Side-chain changes in a minibinder against an Amycolatopsis YceI-like protein

The surface covered by the binder was a composite of strand, helix and loop, with exposed hydrophobic side chains lying beside a cluster of charged ones. It belonged to a lipid/polyisoprenoid-binding YceI-like domain-containing protein from Amycolatopsis. All structures described here were computer models, and the effects on binding were predicted from their interfaces rather than measured.

Target sequence: MSPHTAPALRAGTWTVRSGRTTAAFEVRNVGVNRVRGTIPVRTGGVEVRDGAVTAVHAELDLGALDTRNERRDADLRKPNLLDSAARPAMTFTATGVRRQDDGWAVTGELALRGTSCPLTLTVVPDGATRVRATGTLDRAPLGLRVPRAVIGRYVRIVVEAELEPPS

Starting binder sequence: SREEELREMGRWFYDTYMDYLKEKKLSDKDIDVDNFDLKEATNFIMNYFGIDKDDEEAYNKIKQVLYRYVYGN

Backbone model:
């Protein structure tokens, strides 16, 4: 048995520290370059029971998405793209969590634009109270009215989260 | 098809640029929305997607896509 298994987790609710958590994405554009952006995390948490992660949930403010281009960010809020002026909340809810190497594979649903799409995150520890989660989102189920030649279909996701341990 | 994808890309670029001009015209009546400026449109799209302005391959690709959409048959 490898001594590098993840340490035992304190049972209870581990709460995301929003001010110390970054949710970032990257997508290929026009076949030429990559655009990067961030979405603020408002709340989130992990439930631990009997040494296992039993729930993962996060809520992000899609209305405050920042790709470092004001015109593009304004366009992204419109109904034909993210519709985030009308629907600013984006949520992730885990449907399954599996131990994997020194971390977890977290399968779930990402909800935005009044619809949802599956998302699996590979989560590894990055310190005593920090984790790094990575994944690739297939945006096709979201029904964005933008050609994939303009904005790529697959969106790379990186989350660096700080979690407050249970009291 | 590839040709259809390029045409849709051109339409997207054109519409995005023209929407920008129309919105800008609301505060600046001197903005000319009737005479298409291919060079200005290409530079706008380059900036819109955060492409290095000195990337000549990207500039030429975008310019050609726009040209074909606006002036092609």
């Amino acid at each position: 048995m490898s001594p590098h298994t993840a340490p035992a987790l304190r049972a209870g609710t581990w709460t995301v520290r929003s001010g110390r958590t970054t949710a970032a994405f990257e997508v290929r554009n026009v076949g030429v370059n990559r655009v990067r952006g961030t979405i603020p995390v408002r709340t989130g948490g992990v439930e631990v029971r009997d040494g296992a992660v039993t729930a993962v949930h996060a809520e992000l403010d899609l209305g405050a998405l920042d790709t470092r281009n004001e015109r593009r960010d304004a366009d992204l809020r419109k109904p034909n793209l993210l519709d985030s002026a009308a629907r600013p909340a984006m949520t992730f809810t885990a449907t399954g969590v599996r131990r994997q190497d020194d971390g977890w594979a977290v399968t779930g649903e990402l909800a935005l634009r009044g619809t949802s799409c599956p998302l699996t995150l590979t989560v590894v520890p990055d310190g005593a109270t920090r984790v790094r989660a990575t994944g690739t989102l297939d945006r096709a189920p979201l029904g964005l009215r933008v050609p994939r030649a303009v904005i790529g279909r697959y969106v790379r996701i990186v989350v660096e989260a700080e979690l407050e341990p249970p009291s | 098809s590839r040709e259809e994808e390029l045409r849709e890309m051109g339409r997207w670029f054109y519409d995005t640029y023209m929407d920008y001009l129309k919105e800008k015209k609301l505060s600046d009546k001197d903005i000319d929305v009737d005479n298409f400026d291919l060079k200005e449109a290409t530079n706008f799209i380059m900036n819109y997607f955060g492409i290095d302005k000195d990337d000549e391959e990207a500039y030429n690709k975008i310019k050609q896509v726009l040209y074909r959409y606006v002036y092609g048959n």

The 73-residue binder met the target through three helices and a loop. Each step made one or two changes to the template, meaning the best design up to that point.

Step 1 made the change E23A in helix 1, where the glutamate had formed a salt bridge with target R71. This was predicted to weaken binding greatly, and it was not kept. Alanine only grazed R71, which suggested that the charge and reach of glutamate mattered on this basic part of the surface.

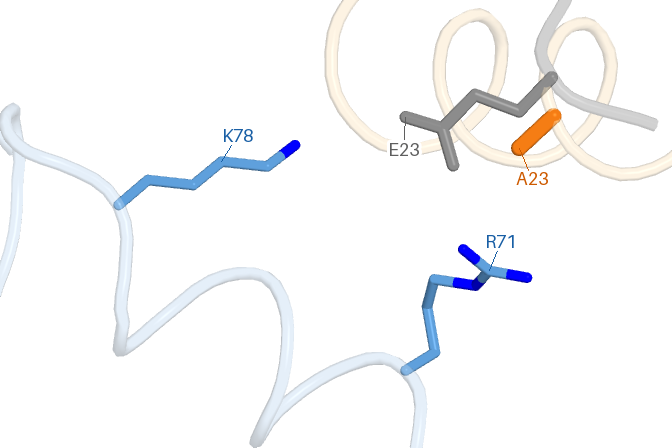
E23A beside target R71 and K78, with the old side chain in gray, the new one in orange and target residues in blue. Dashes in these pictures mark polar contacts in a single prediction; the discussion ignores those that don't recur across predictions.

Step 2 combined Y48R and F49L in helix 2. Y48 had rested against target R71, R72 and D75, hydrogen bonding to the last two, while F49 had touched target N29, V30 and V150 and made a backbone hydrogen bond to N33. A large weakening was predicted, and the template stood. No reliable bound arrangement emerged. An arginine beside two target arginines may have been repelled, although its effect was not isolated.

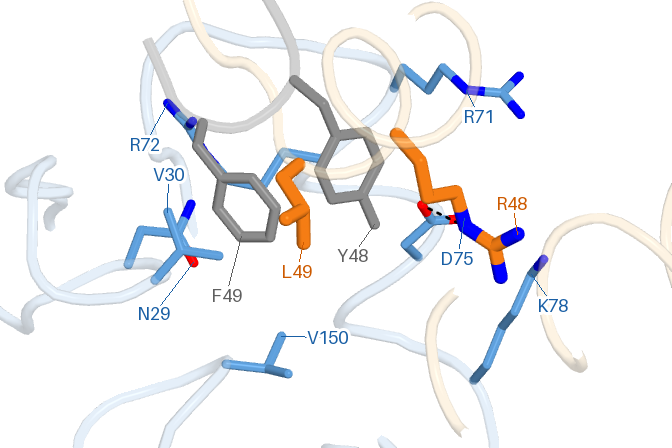
Y48R and F49L with target N29, V30, R71, R72, D75 and V150.

Step 3 tested F49L alone, removing the ring that lay against target N29, V30 and V150. Predicted binding was essentially unchanged, and the template kept phenylalanine. Leucine packed only against N29 but made backbone hydrogen bonds to both N29 and N33, perhaps offsetting the lost hydrophobic contact. This tolerance pointed to Y48R, alone or in combination, as the likely problem in step 2.

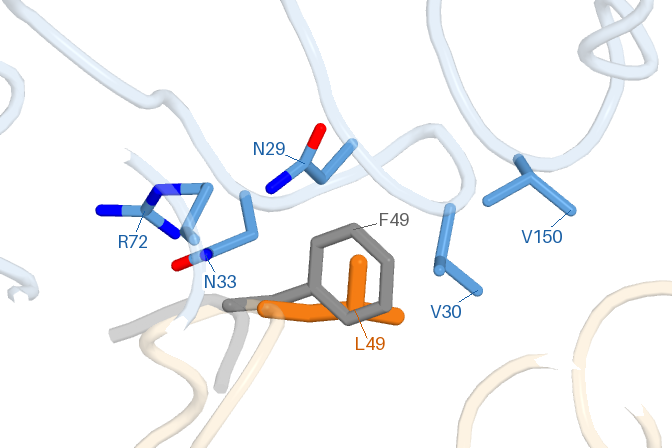
F49L with target N29, V30, N33 and V150.

In step 4, W12F replaced a helix 1 tryptophan that leaned on target V146, P147 and V150. The change made little difference to predicted binding and was not adopted. Phenylalanine reached the same loop residues, so a smaller aromatic ring apparently sufficed in this template.

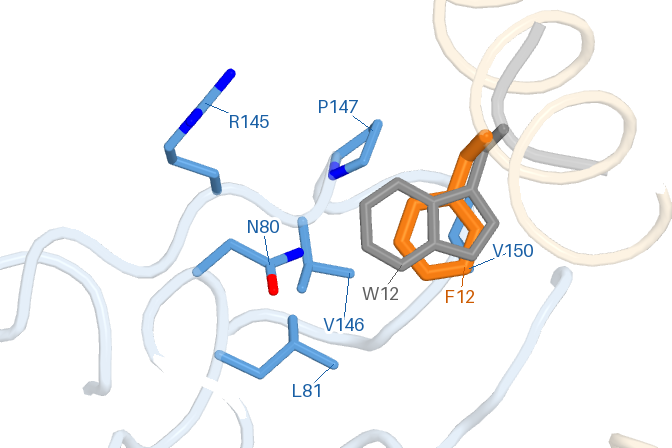
W12F with target N80, L81, R145, V146, P147 and V150.

Step 5 introduced E8Y and M9Y in helix 1. E8 had scarcely reached target P147, whereas M9 had packed against target A149 and V150. The pair was predicted to weaken binding sharply and was discarded. The binder could not be placed with confidence. Two bulky rings may have crowded the target loop, but there were no dependable contacts to show this.

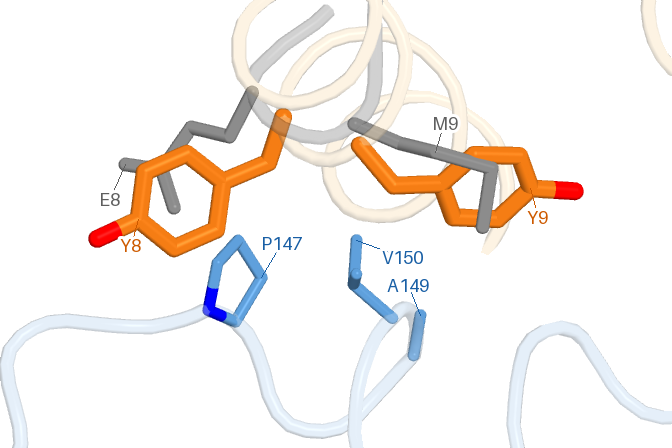
E8Y and M9Y with target P147, A149 and V150.

Step 6, I51V, shortened a binder loop residue that touched target V32. Binding was predicted to stay about the same, and isoleucine remained. Valine preserved the V32 contact, which probably explained the tolerance. A salt bridge from binder E5 to target R148 disappeared without evident cost.

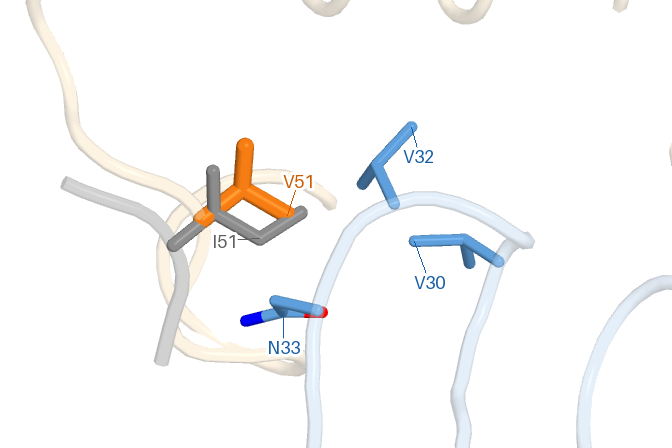
I51V with target V30, V32 and N33.

Step 7 paired M9A with T16W in helix 1. M9 had lain against target A149 and V150, and T16 had made only glancing contact with target D75. Together the changes were predicted to strengthen binding, and both entered the template. W16 packed against V150, while A9 merely brushed P147 and V150. Binder W12 left V150 and gained target N80, and binder F44 gained target R71. Moving bulk along the helix may have seated it better, but neither change could be credited separately.

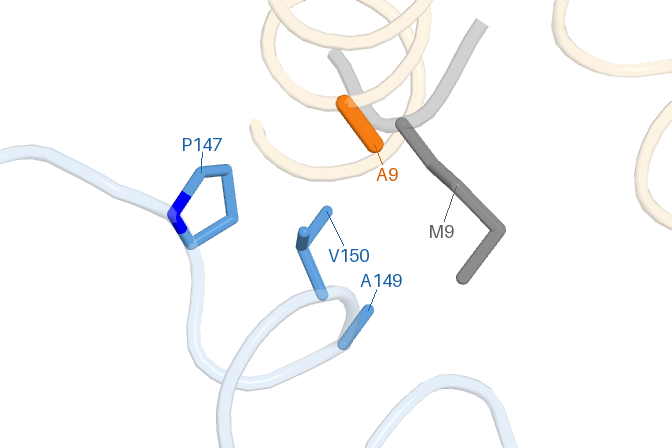
M9A with target P147, A149 and V150.

Step 8 made A9I and I62Q. The alanine had been in marginal contact with target P147 and V150, and I62, in helix 3, had packed against target V30. The prediction was for much weaker binding, so neither was retained. I9 packed against P147 and V150, but Q62 hardly met V30. Either renewed bulk at position 9 or a polar amide in place of a hydrophobic contact could have been responsible.

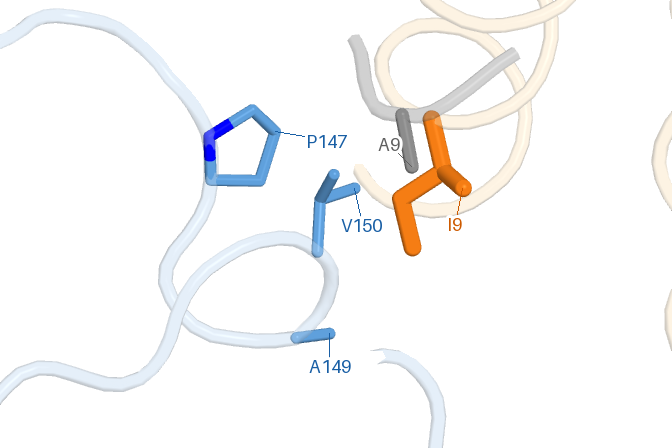
A9I with target P147, A149 and V150.

Y48L and G50Q followed in step 9. In this template Y48 had packed against target R71 and R72, with a hydrogen bond to D75 and backbone hydrogen bonds to N69 and R72. G50, in the binder loop, had lightly touched target N33 and R72. Binding was predicted to weaken substantially, and the pair was dropped. L48 still met both arginines but lost the bonds to N69 and D75, while Q50 hydrogen bonded to target R72 and the backbone of R68. The new bonds apparently could not make up for losing a hydrogen-bonding ring, the backbone freedom of glycine, or both.

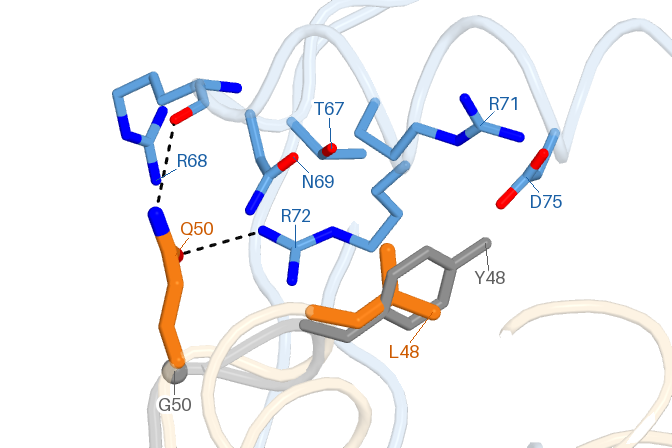
Y48L and G50Q with target R68, N69, R71, R72 and D75.

Step 10 applied F49V to the ring contacting target N29, V30 and V150. This was predicted to weaken binding severely, and F49 stayed. Valine held N29, V30 and the backbone bond to N33, but did not reach V150. Leucine had also lost V150 without penalty, though in an earlier template, so the shorter, beta-branched shape of valine and its poorer fit to a helix may have contributed.

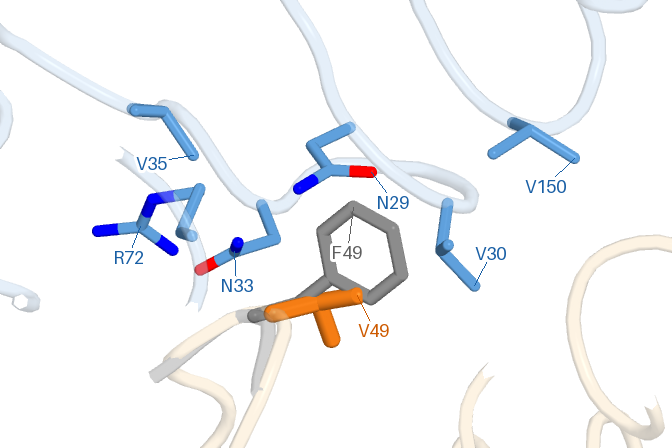
F49V with target N29, V30, N33, V35 and V150.

In step 11, F13L altered a helix 1 residue that spanned target V30 and V150. Predicted binding became much weaker, leaving the template as it was. L13 kept only V150, and neighbouring binder W12 exchanged its packing against target N80, L81 and R145 for V150 and a hydrogen bond to the R145 backbone. Because the contact between F13 and V30 had vanished harmlessly in step 3, the ring may have mattered more for positioning its neighbours.

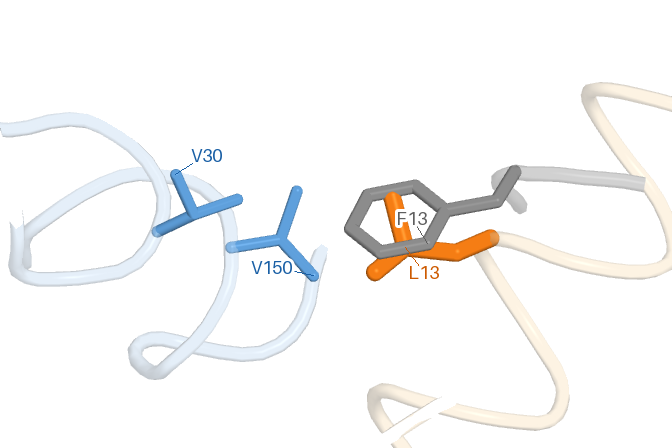
F13L with target V30 and V150.

Step 12 made Y48W, enlarging the ring that lay against target R71 and R72 and hydrogen bonded to D75. Stronger binding was predicted, and this design became the template. W48 kept the bonds to D75 and R72 and packed against both, while giving up R71 and N69. Binder W16 gained target D75 and L81, and binder N47 made a backbone bond to N69. Tryptophan, like tyrosine, offers an uncharged flat face with a hydrogen-bond donor, a combination that leucine and arginine lack, and its larger ring probably filled the site better.

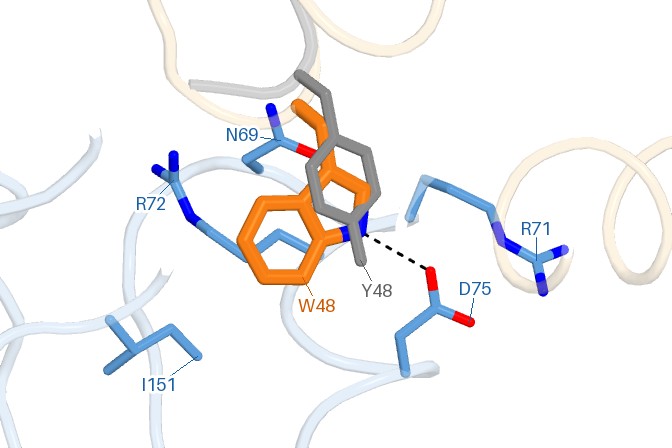
Y48W with target N69, R71, R72, D75 and I151.

Step 13 combined F49L with A58L. F49 had still touched target N29, V30 and V150, whereas A58, in helix 3, had no consistent target contact. The changes were predicted to weaken binding and were set aside. L49 again packed only against N29, with backbone bonds to N29 and N33, and L58 reached V30. Binder W12 lost its packing against target N80, L81 and R145. Leucine at position 49 may have suited this template less well than the original, or L58 may have displaced the binder.

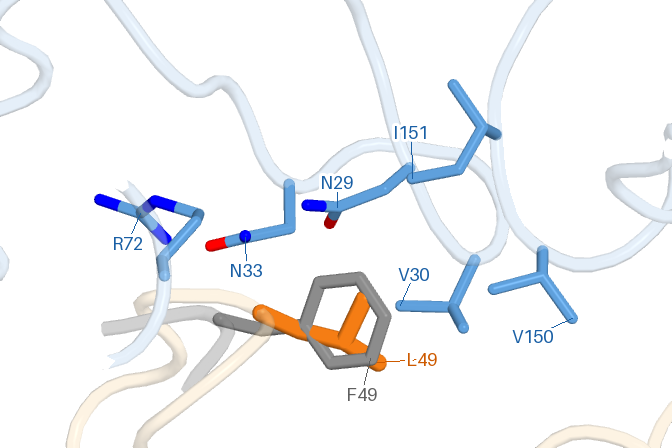
F49L with target N29, V30, N33, V150 and I151.

Step 14 brought in F49N and G50T, replacing the ring on target N29, V30 and V150 and the glycine that skimmed target N33 and R72. A steep loss of binding strength was predicted, and the template was retained. Binder N49 hydrogen bonded to N29 and kept V30 but not V150, while T50 hydrogen bonded to R72. Exposed hydrogen bonds compete with water, and these probably repaid too little for the loss of hydrophobic burial or loop flexibility.

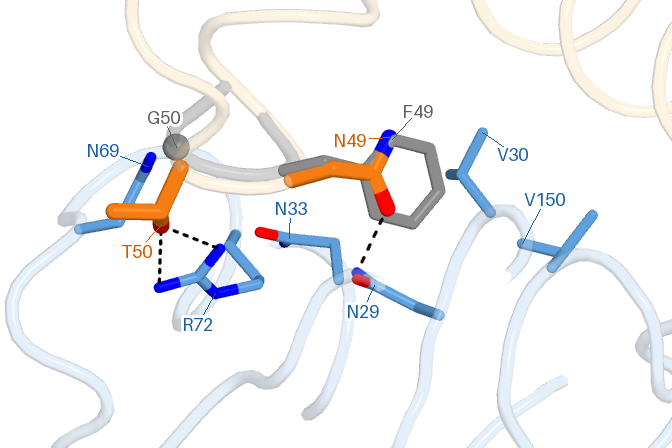
F49N and G50T with target N29, V30, N33, R72 and V150.

Step 15 joined W12F to K61F. By then W12 had contacts with target N80, L81, R145, V146 and P147, while K61, in helix 3, had no lasting partner on the target. The combination was predicted to weaken binding greatly and was not carried forward. F12 reached only V146 and P147, and F61 settled against target V30. The smaller ring gave up more contacts than it had in step 4, which could explain the difference, though harm from K61F could not be excluded.

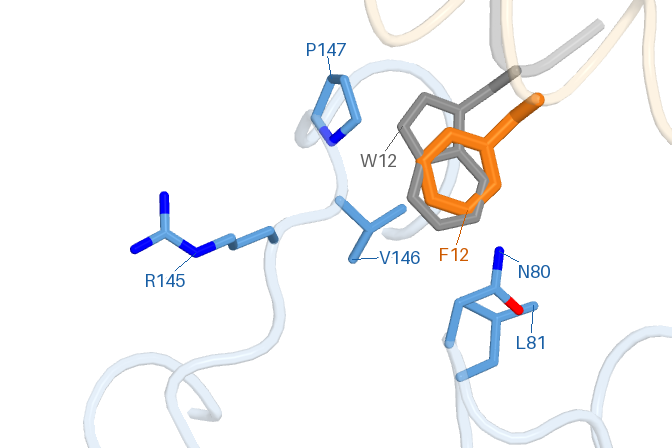
W12F with target N80, L81, R145, V146 and P147.

Step 16 made F13L and F49L together. Both phenylalanines had touched target V150, and F49 had also covered N29 and V30. Binding was expected to be far weaker, and both rings stayed in the template. L13 retained V150, whereas L49 held N29 and V30 but lost V150 and the bond to N33. Binder W12 again withdrew from target N80, L81 and R145. The resemblance to step 11 suggested that F13L accounted for much of the effect.

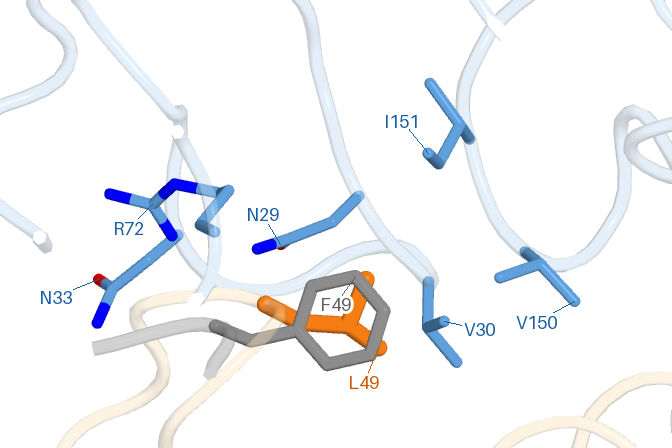
F49L with target N29, V30, N33, R72 and V150.

The best design overall came from step 12 and carried M9A, T16W and Y48W. It was predicted to bind much more strongly than the starting design, and its interface was modelled with confidence.

Final binder sequence: SREEELREAGRWFYDWYMDYLKEKKLSDKDIDVDNFDLKEATNFIMNWFGIDKDDEEAYNKIKQVLYRYVYGN

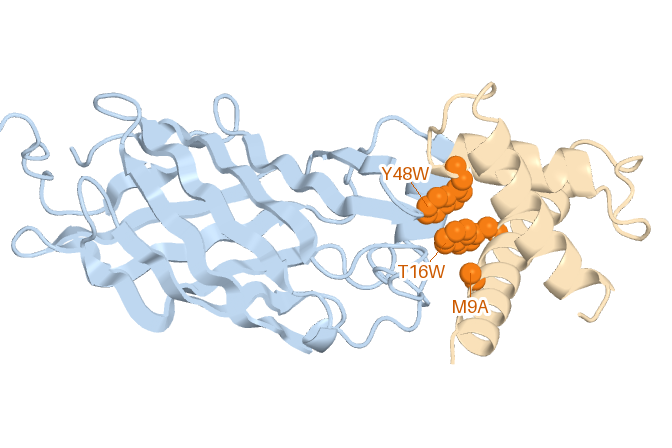
The final complex, with the target in pale blue, the binder in pale orange and the side chains changed by M9A, T16W and Y48W as orange spheres.

Taken together, the predictions favored an aromatic binding face with an acidic edge. On binder helix 1, this meant W12 across target N80, L81 and R145 to P147, F13 on V150, and W16 spanning D75, L81 and V150, accompanied by a small residue at position 9. Binder E23 paired with target R71 and K78, and binder D19, which was never varied, also paired with K78. On helix 2, position 48 favored a large aromatic hydrogen-bond donor against target R72 and D75. Position 49 favored phenylalanine over target N29, V30 and V150, although leucine was tolerated in the starting design.

The predictions argued most directly against alanine at binder position 23, leucine at 13 and valine at 49. With less certainty, because the changes came in pairs, they also disfavored positive charge at 48, bulky side chains at 8 and 9, polar replacements at 49, 50 and 62, and added hydrophobic bulk at 58 and 61.